# Variants of a minibinder against an Acinetobacter lipoprotein

The target was a lipoprotein from Acinetobacter, or possibly one domain of it.

Target sequence: MKKILGLTILISSSCTFAASNEGIEQGIRSYSLLHGVNTAEANKALFLEANRDSALDAIEEEFKGRIAGIYIENLPTYKIVVRVKGYGQNEKRNIVVGNAISKGDLPIDIQYGTKESREEAISQINKALKLVKNYFYTIQTVSYNEKNGNIVVEVKGKSTVKNLKKVDEIQSLWNNPNLPIEIKFVSWSIKPL

Starting binder: MNNIGKLVLGDMSKEEALKIYKRLKEKYLKGEPEYQLFKKIEYKEENIDGEIYQIIELERKLQ

Folding the sequences together gives this model.
């Protein structure tokens, strides 16, 4: 198994297909198989995905500076979830997307109550990296997970008792319940070509 | 935006890190499907606690 580039871990997350008829049909089958939905629901979901940008742009502008994360829920049906910093009543919206010939309703859930924006979280990535490097020198990636609202650090190694004790110490020192650190042990490392 | 992150190339020379960056960027700009998951791929050096790190910053499209 080649674990050559850091992009290998990022490529596994979704299937992208060309807009030809064959590509669209393969995309529908792949989505249907991946998520366990029928082809009608898969086709609807892929249409919404292809036409969501104007709705996302509007959301980004409305909540500018307060977005904590945006992510997709594929089940039971395709929807977008927007996490927002600050107090508010959670909302469910439907935004019409598409063109004059083909339209769909894009469900968008707005969830308030998060303490930090994604910008505030991202600004802490280097502080998190600095802390973790005191315990592990084999750090491969550090990232912000917009769905869970946590910093994820991938470290080459195994989840031994010794390593898990280091994780506990890191989490104790980090001591920020609004932006947890998750350490994942991986068997691969980033390598030159 | 889902998963904004950094590839940390700390054990590599700058030359090695730039080779990785150039190849990733070329595939992204060519439109290769696997690399269309990203909307930003940037190279930078970062000083973290007095140590210089070779970093590739990635922003993934919404997934």
């Amino acid at each position: 198994m080649k674990k050559i580039l850091g992009l290998t871990i990022l490529i596994s997350s979704s299937c992208t297909f060309a807009a030809s008829n064959e590509g669209i049909e393969q995309g529908i089958r792949s989505y249907s198989l991946l998520h366990g939905v029928n082809t009608a629901e898969a086709n609807k979901a892929l249409f919404l995905e292809a036409n969501r940008d104007s709705a996302l742009d509007a959301i980004e502008e409305e909540f500018k500076g307060r977005i904590a994360g945006i992510y997709i829920e594929n089940l039971p049906t395709y929807k977008i979830v927007v996490r927002v910093k600050g107090y508010g009543q959670n909302e469910k919206r439907n935004i019409v997307v598409g063109n004059a010939i083909s339209k769909g309703d894009l469900p968008i859930d707005i969830q308030y109550g998060t303490k930090e924006s994604r910008e505030e979280a991202i600004s802490q990535i280097n502080k998190a990296l600095k802390l973790v490097k005191n315990y592990f020198y084999t750090i491969q990636t550090v990232s912000y997970n917009e769905k869970n609202g946590n910093i994820v650090v991938e470290v080459k190694g195994k989840s031994t008792v010794k390593n898990l004790k280091k994780v506990d110490e890191i989490q104790s020192l980090w001591n920020n319940p609004n932006l947890p650190i998750e350490i994942k042990f991986v068997s691969w490392s980033i390598k030159p070509l | 935006m889902n998963n904004i992150g950094k590839l940390v190339l700390g054990d590599m020379s700058k030359e090695e890190a730039l080779k990785i960056y150039k190849r990733l960027k070329e595939k992204y700009l060519k439109g290769e499907p696997e690399y269309q998951l990203f909307k930003k791929i940037e190279y930078k050096e970062e000083n973290i606690d007095g140590e210089i790190y070779q970093i590739i910053e990635l922003e993934r499209k919404l997934q």

All structures and binding changes described here were predicted by computation, and none was measured.

## The loops and the third strand

G10N against the starting design: the predicted binding advantage went to the variant. Neither glycine nor asparagine kept a lasting contact with the target from this binder loop, and nearby M12 lost its packing against target K191, so the contacts did not explain the gain. Asparagine may have restrained a loop that glycine left flexible. This variant became the parent, the design on which further changes were made.

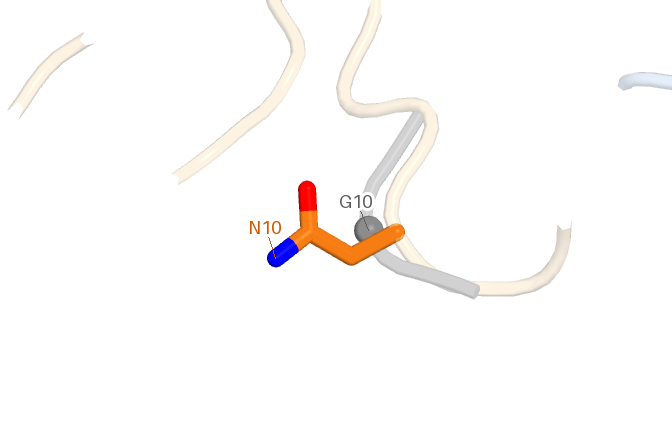
G10N, with the old residue gray and the new one orange; target residues are blue in close-ups, but none is near enough to appear here. These views use one predicted model apiece and draw its polar contacts as dashes; the text goes by what most predictions agree on, which may be fewer bonds.

With Y53I, modelled binding to the target rose. On the binder's third strand, isoleucine lay against target K133 just as tyrosine had. Elsewhere, binder N10 gained a hydrogen bond to the backbone of target I139, M12 regained target K191, and I20 moved from target P192 to L193, while binder K6 and V8 lost packing against target V142 and L129, respectively. The benefit may have come from these adjustments more than from position 53 itself. Y53I was carried forward.

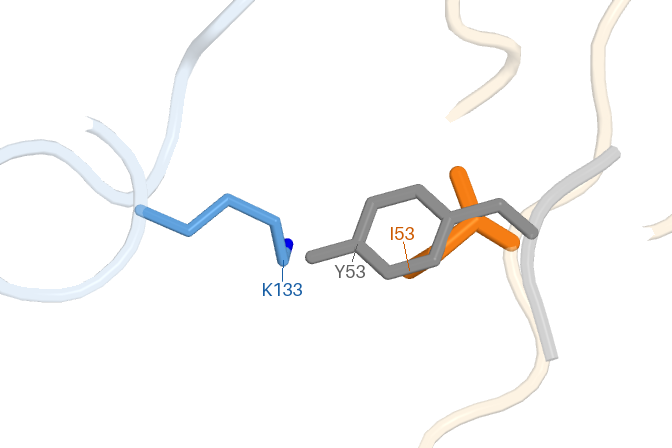
Y53I on the binder, beside target K133.

Predicted binding after N3H was about the same. The asparagine, in the binder's N-terminal loop, had both touched target E146 and hydrogen-bonded to it, whereas histidine kept only the packing. That hydrogen bond therefore seemed to add little, as is common where water can take its place. The parent kept N3.

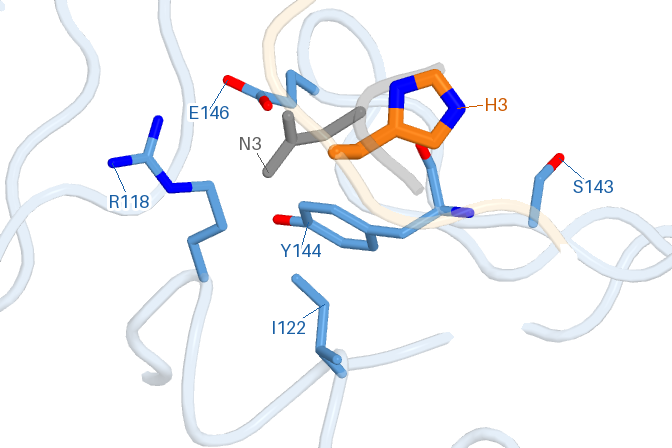
N3H, with target R118, I122, S143, Y144 and E146.

The computed binding call for M12L was a large loss. From its loop, the binder's methionine had spanned target I190, K191 and P192, but leucine reached only P192. Binder N10 also moved its hydrogen bond from the backbone of target I139 to that of Y137, and binder I20 slipped from target L193 to P192. A long, unbranched side chain probably followed the target's C-terminal tail better than a branched one of similar hydrophobicity. M12 stayed.

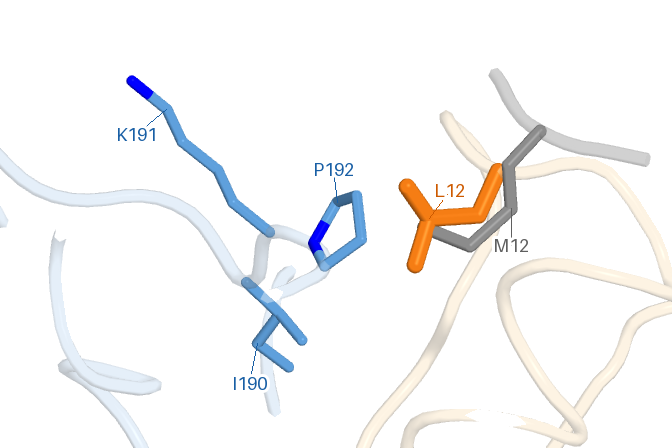
M12L, with target I190, K191 and P192.

I48R against the parent: predicted binding favored the parent by a wide margin. Isoleucine on the binder's second strand had rested against L129 and K130 of a target helix. With arginine, the binder could not be placed reliably, so no new contacts could be read. A long, positively charged side chain would plausibly be unwelcome beside target K130 and K133. The change was dropped.

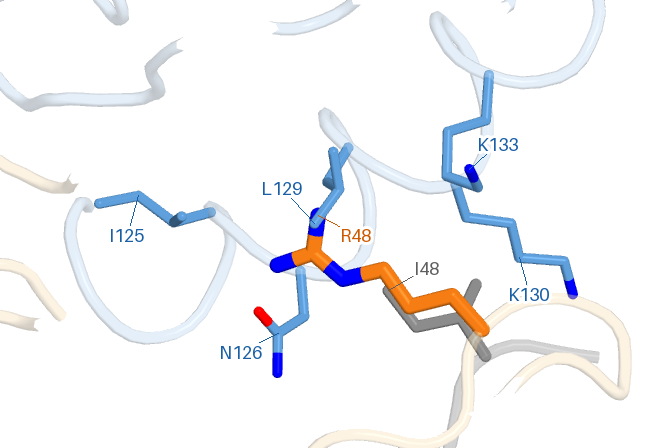
I48R laid onto the parent's pose, with target I125, N126, L129, K130 and K133.

When N10G was tried, modelled binding fell steeply. Returning to glycine removed the loop's hydrogen bond to the backbone of target I139. Binder I20 traded target L193 for P192, and binder K6 regained packing against target V142. The lost bond may have mattered, but asparagine had helped even before that bond appeared, so restraint of the loop remained a reasonable explanation for both results. N10 was retained.

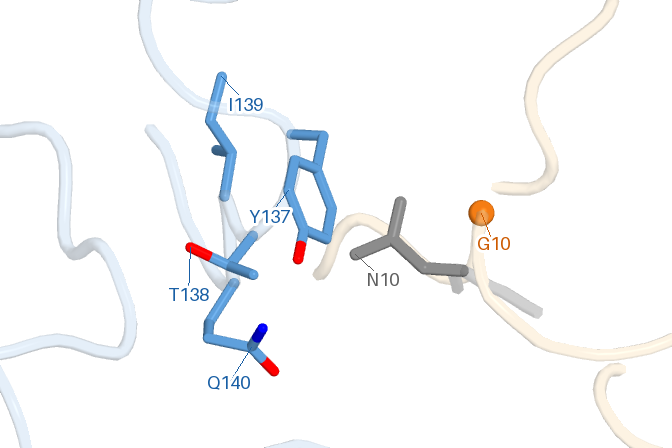
N10G, with target Y137, T138, I139 and Q140.

## The paired strand, its adjoining loop and the helix

Binding after I4F was predicted to be stronger. This position lay on the binder's first strand, which paired with a target strand, and both residues made the backbone hydrogen bond to target Y144. Isoleucine had packed against target I122, while phenylalanine reached I125 as well. The larger ring probably covered more of this hydrophobic face of the target helix. Binder M1 and N2 also picked up contacts with target R118 and E146, respectively, and binder L24 lost its contact with the target's own I4. The change joined G10N/Y53I in the parent.

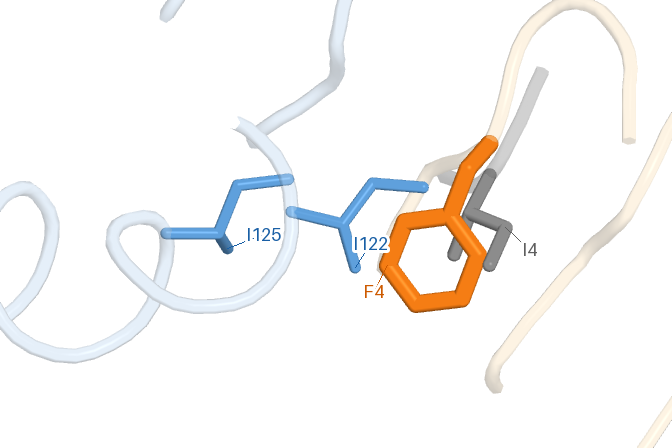
I4F, with target I122 and I125.

For E16M, the predicted binding call was a heavy loss. Both glutamate and methionine lay against target P192 from the binder's helix, so the local contact did not account for it. Elsewhere, binder M12 lost target I190 and M1 lost target R118, while binder I48 gained target K133. A hydrophobic residue here may have disturbed the way M12 met the target's tail. The parent kept E16.

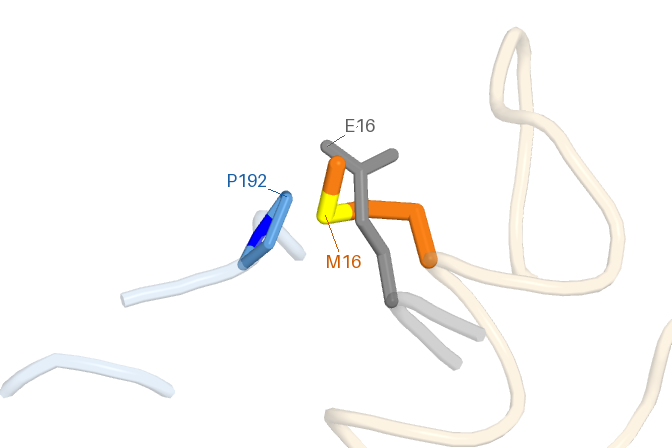
E16M, beside target P192.

V8F against the parent: a large advantage to the parent in computed binding. Valine on the binder's first strand had touched target I139 and Q140, with a backbone hydrogen bond to Q140. Phenylalanine kept all of this and added target L129 and V142, and binder L7 gained target T141. However, binder K6 lost target I125 and M1 lost target R118. The ring may have been too bulky for the space beside the paired strands, touching more of the target while displacing its neighbors. V8 stayed.

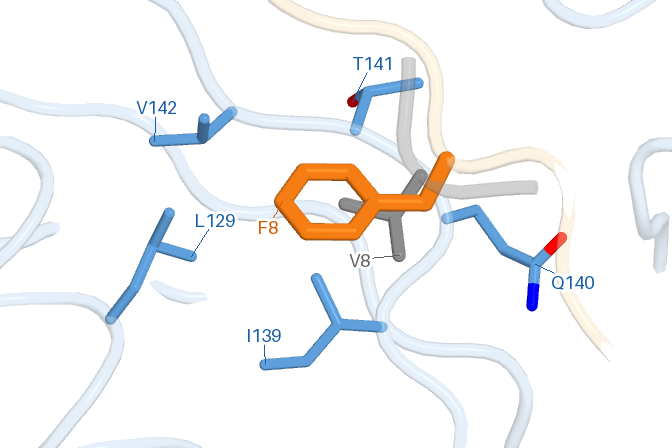
V8F, with target L129, I139, Q140, T141 and V142.

With D11E, modelled binding held roughly steady. Aspartate in the binder loop had packed against target Y137 and hydrogen-bonded to it, whereas the longer glutamate bonded to target Q140. One polar contact apparently stood in for another. Among other shifts, binder N10 lost its bond to target I139, a further hint that this bond was not the whole value of the asparagine. The change was not adopted.

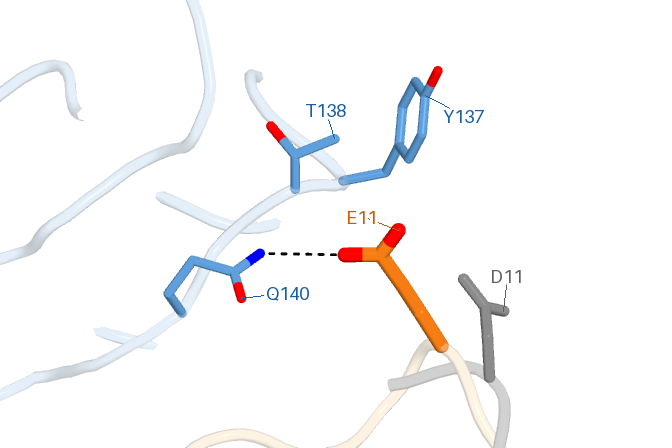
D11E, with target Y137, T138 and Q140.

Predicted binding after L9M was essentially unchanged. Leucine and methionine on the binder's first strand both met target I190, suggesting that either hydrophobic side chain could serve. Binder N2 moved from target E146 to S143 and N145, and binder M1 let go of target R118, with no evident net cost. The parent kept L9.

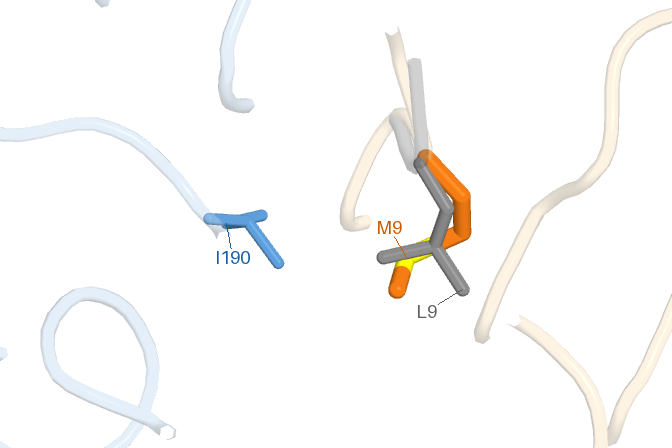
L9M, beside target I190.

The computed binding call for F4M was a loss. Methionine preserved the backbone bond to target Y144 and the packing against I122 but, like the original isoleucine, did not engage I125. New contacts near the target's N-terminus, including a salt bridge from binder E34 to target K3, did not make up the difference. Taken with I4F, this supported the idea that covering both target isoleucines was useful. F4 was retained.

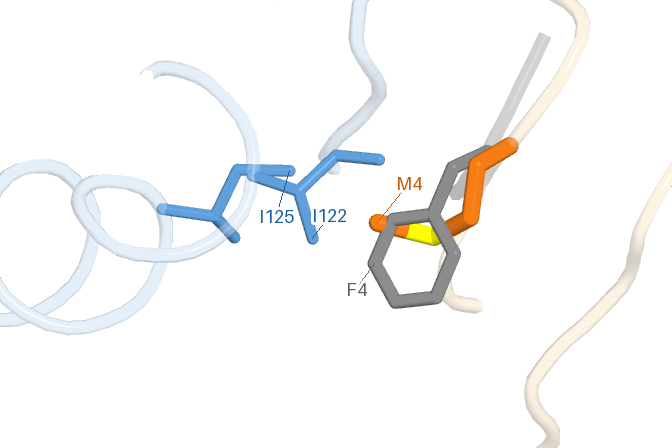
F4M, with target I122 and I125.

## The flanks of the interface

I48V against the parent: a tie in predicted binding. The shorter valine on the binder's second strand still touched target K130 but no longer reached L129. That contact thus looked dispensable, and the earlier arginine result more likely reflected added charge or bulk. The parent kept I48.

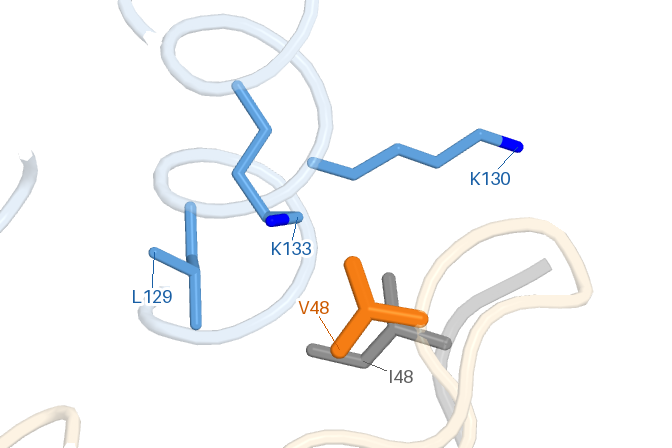
I48V, with target L129, K130 and K133.

When E16Q was tried, modelled binding stayed about level. Glutamine on the binder helix rested against target P192 as glutamate had, although binder M1 and N2 lost their contacts with target R118 and E146. Since a neutral amide was tolerated and methionine was not, polarity seemed to matter more than charge here. Glutamine also left binder M12 in contact with target I190. The change was not carried forward.

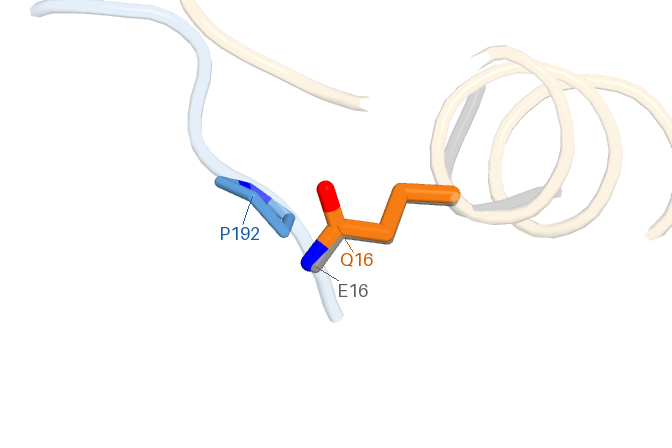
E16Q, beside target P192.

Binding after E46A was predicted to be much weaker. Glutamate on the binder's second strand had hydrogen-bonded to target N126, a helix residue also bonded by binder K6. Alanine's methyl group could offer no such bond, and the variant had no dependable placement on the target. The polar link may have helped to position the binder along this helix. E46 stayed.

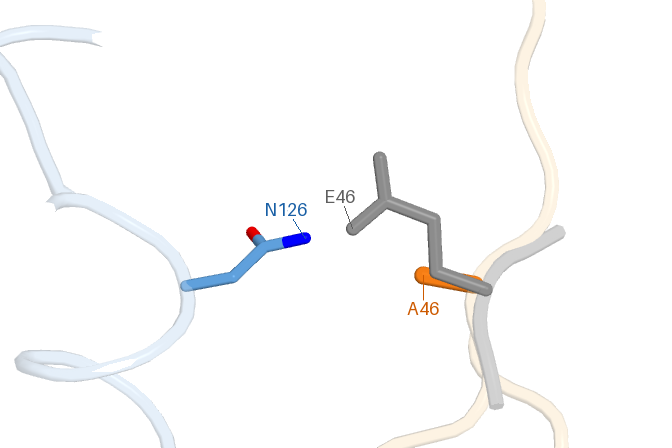
E46A laid onto the parent's pose, with target N126.

For R60T, the predicted binding call was a large loss. Arginine on the binder's third strand had lain against target I11 and hydrogen-bonded to target S14, while threonine held no consistent contact. The binder shifted on the target, losing the bond from its N2 to target E146 and the packing of its D11 against target Y137. Threonine was probably too short to reach the target's N-terminal segment. The parent kept R60.

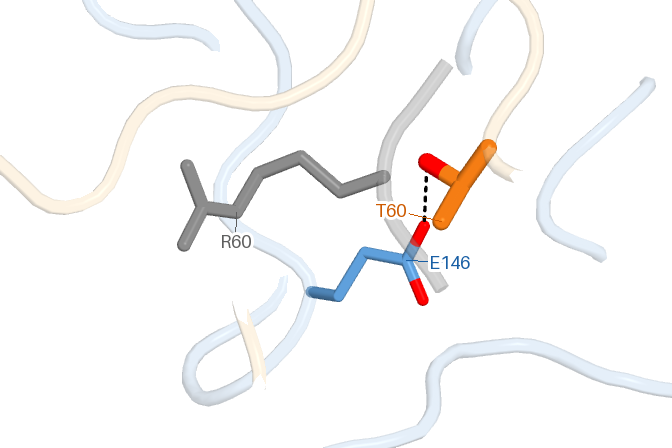
R60T, with the parent binder laid onto the variant's pose and target E146 drawn.

D11I against the parent: computed binding strongly favored the parent. The binder's aspartate had hydrogen-bonded to target Y137 and packed against it. With isoleucine, the arrangement of the complex was too uncertain to assign contacts. Given that glutamate had been tolerated, this loop position seemed to need a polar, perhaps acidic, side chain, although branching close to the backbone could also have strained the loop. The change was discarded.

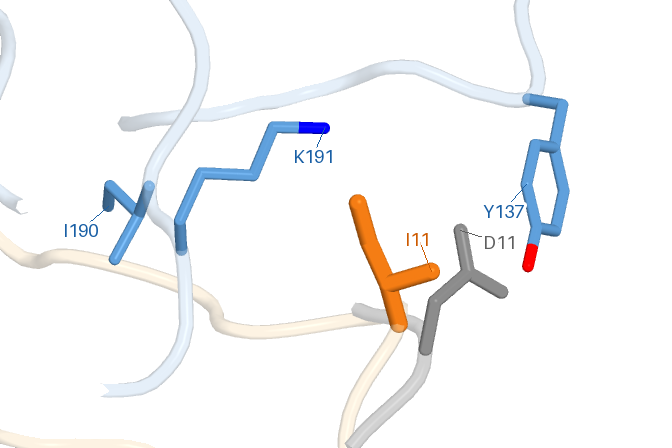
D11I laid onto the parent's pose, with target Y137, I190 and K191.

With E46L, modelled binding dropped sharply. Leucine was closer in size to the binder's glutamate than alanine had been, but its side chain was equally unable to hydrogen-bond to target N126, and again no trustworthy binding position emerged. Together, the two variants suggested that position 46 depended on its polar end, for which bulk was no substitute. E46 was retained.

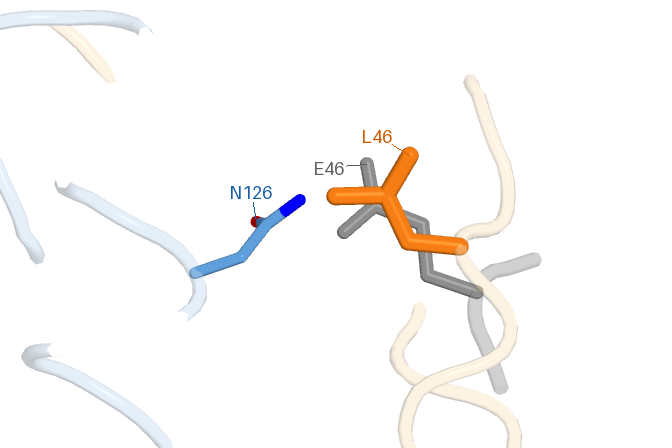
E46L, beside target N126.

## The whole interface

The best design carried I4F/G10N/Y53I. Its predicted binding was far better than that of the starting design, and its interface was modelled with confidence.

Final binder: MNNFGKLVLNDMSKEEALKIYKRLKEKYLKGEPEYQLFKKIEYKEENIDGEIIQIIELERKLQ

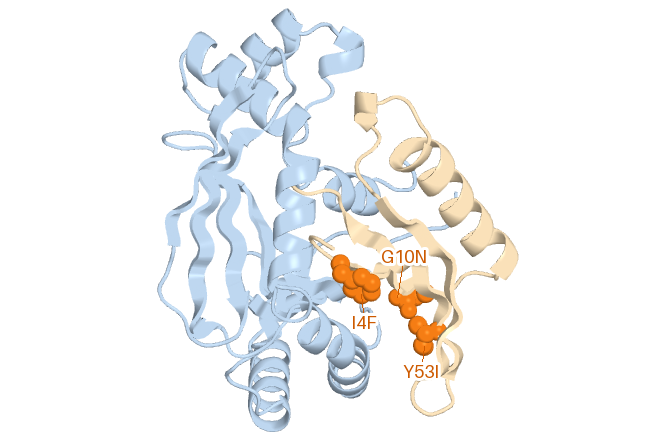
The final complex, with the target pale blue, the binder pale orange and the side chains changed by I4F/G10N/Y53I as orange spheres.

The predictions favored a binder whose first strand paired through the backbones of F4, K6 and V8 with target Y144, V142 and Q140. Side-chain size had to suit each site. Position 4 did best with an aromatic ring spanning target I122 and I125, position 8 did much better with compact valine than with phenylalanine, and position 9 accepted leucine or methionine against target I190.

In the following binder loop, the predictions preferred asparagine to glycine at 10, an acidic hydrogen-bonding residue at 11, and methionine at 12 to lie along target I190 to P192. On the binder's flanks they favored polar glutamate or glutamine at 16, glutamate at 46 for target N126, isoleucine or valine at 48 beside target K130, and a long arginine at 60 for target I11 and S14. Isoleucine was preferred to tyrosine at 53, possibly for indirect reasons, while the contacts of the binder's first three residues could change at little predicted cost.

The predictions argued against replacing the polar residues at binder positions 11, 16 and 46 with hydrophobic ones, and against glycine at 10, leucine at 12, arginine at 48 and a short side chain at 60. They also gave no reward for extra contact alone: phenylalanine touched more of the target at both 4 and 8, but improved predicted binding only at 4.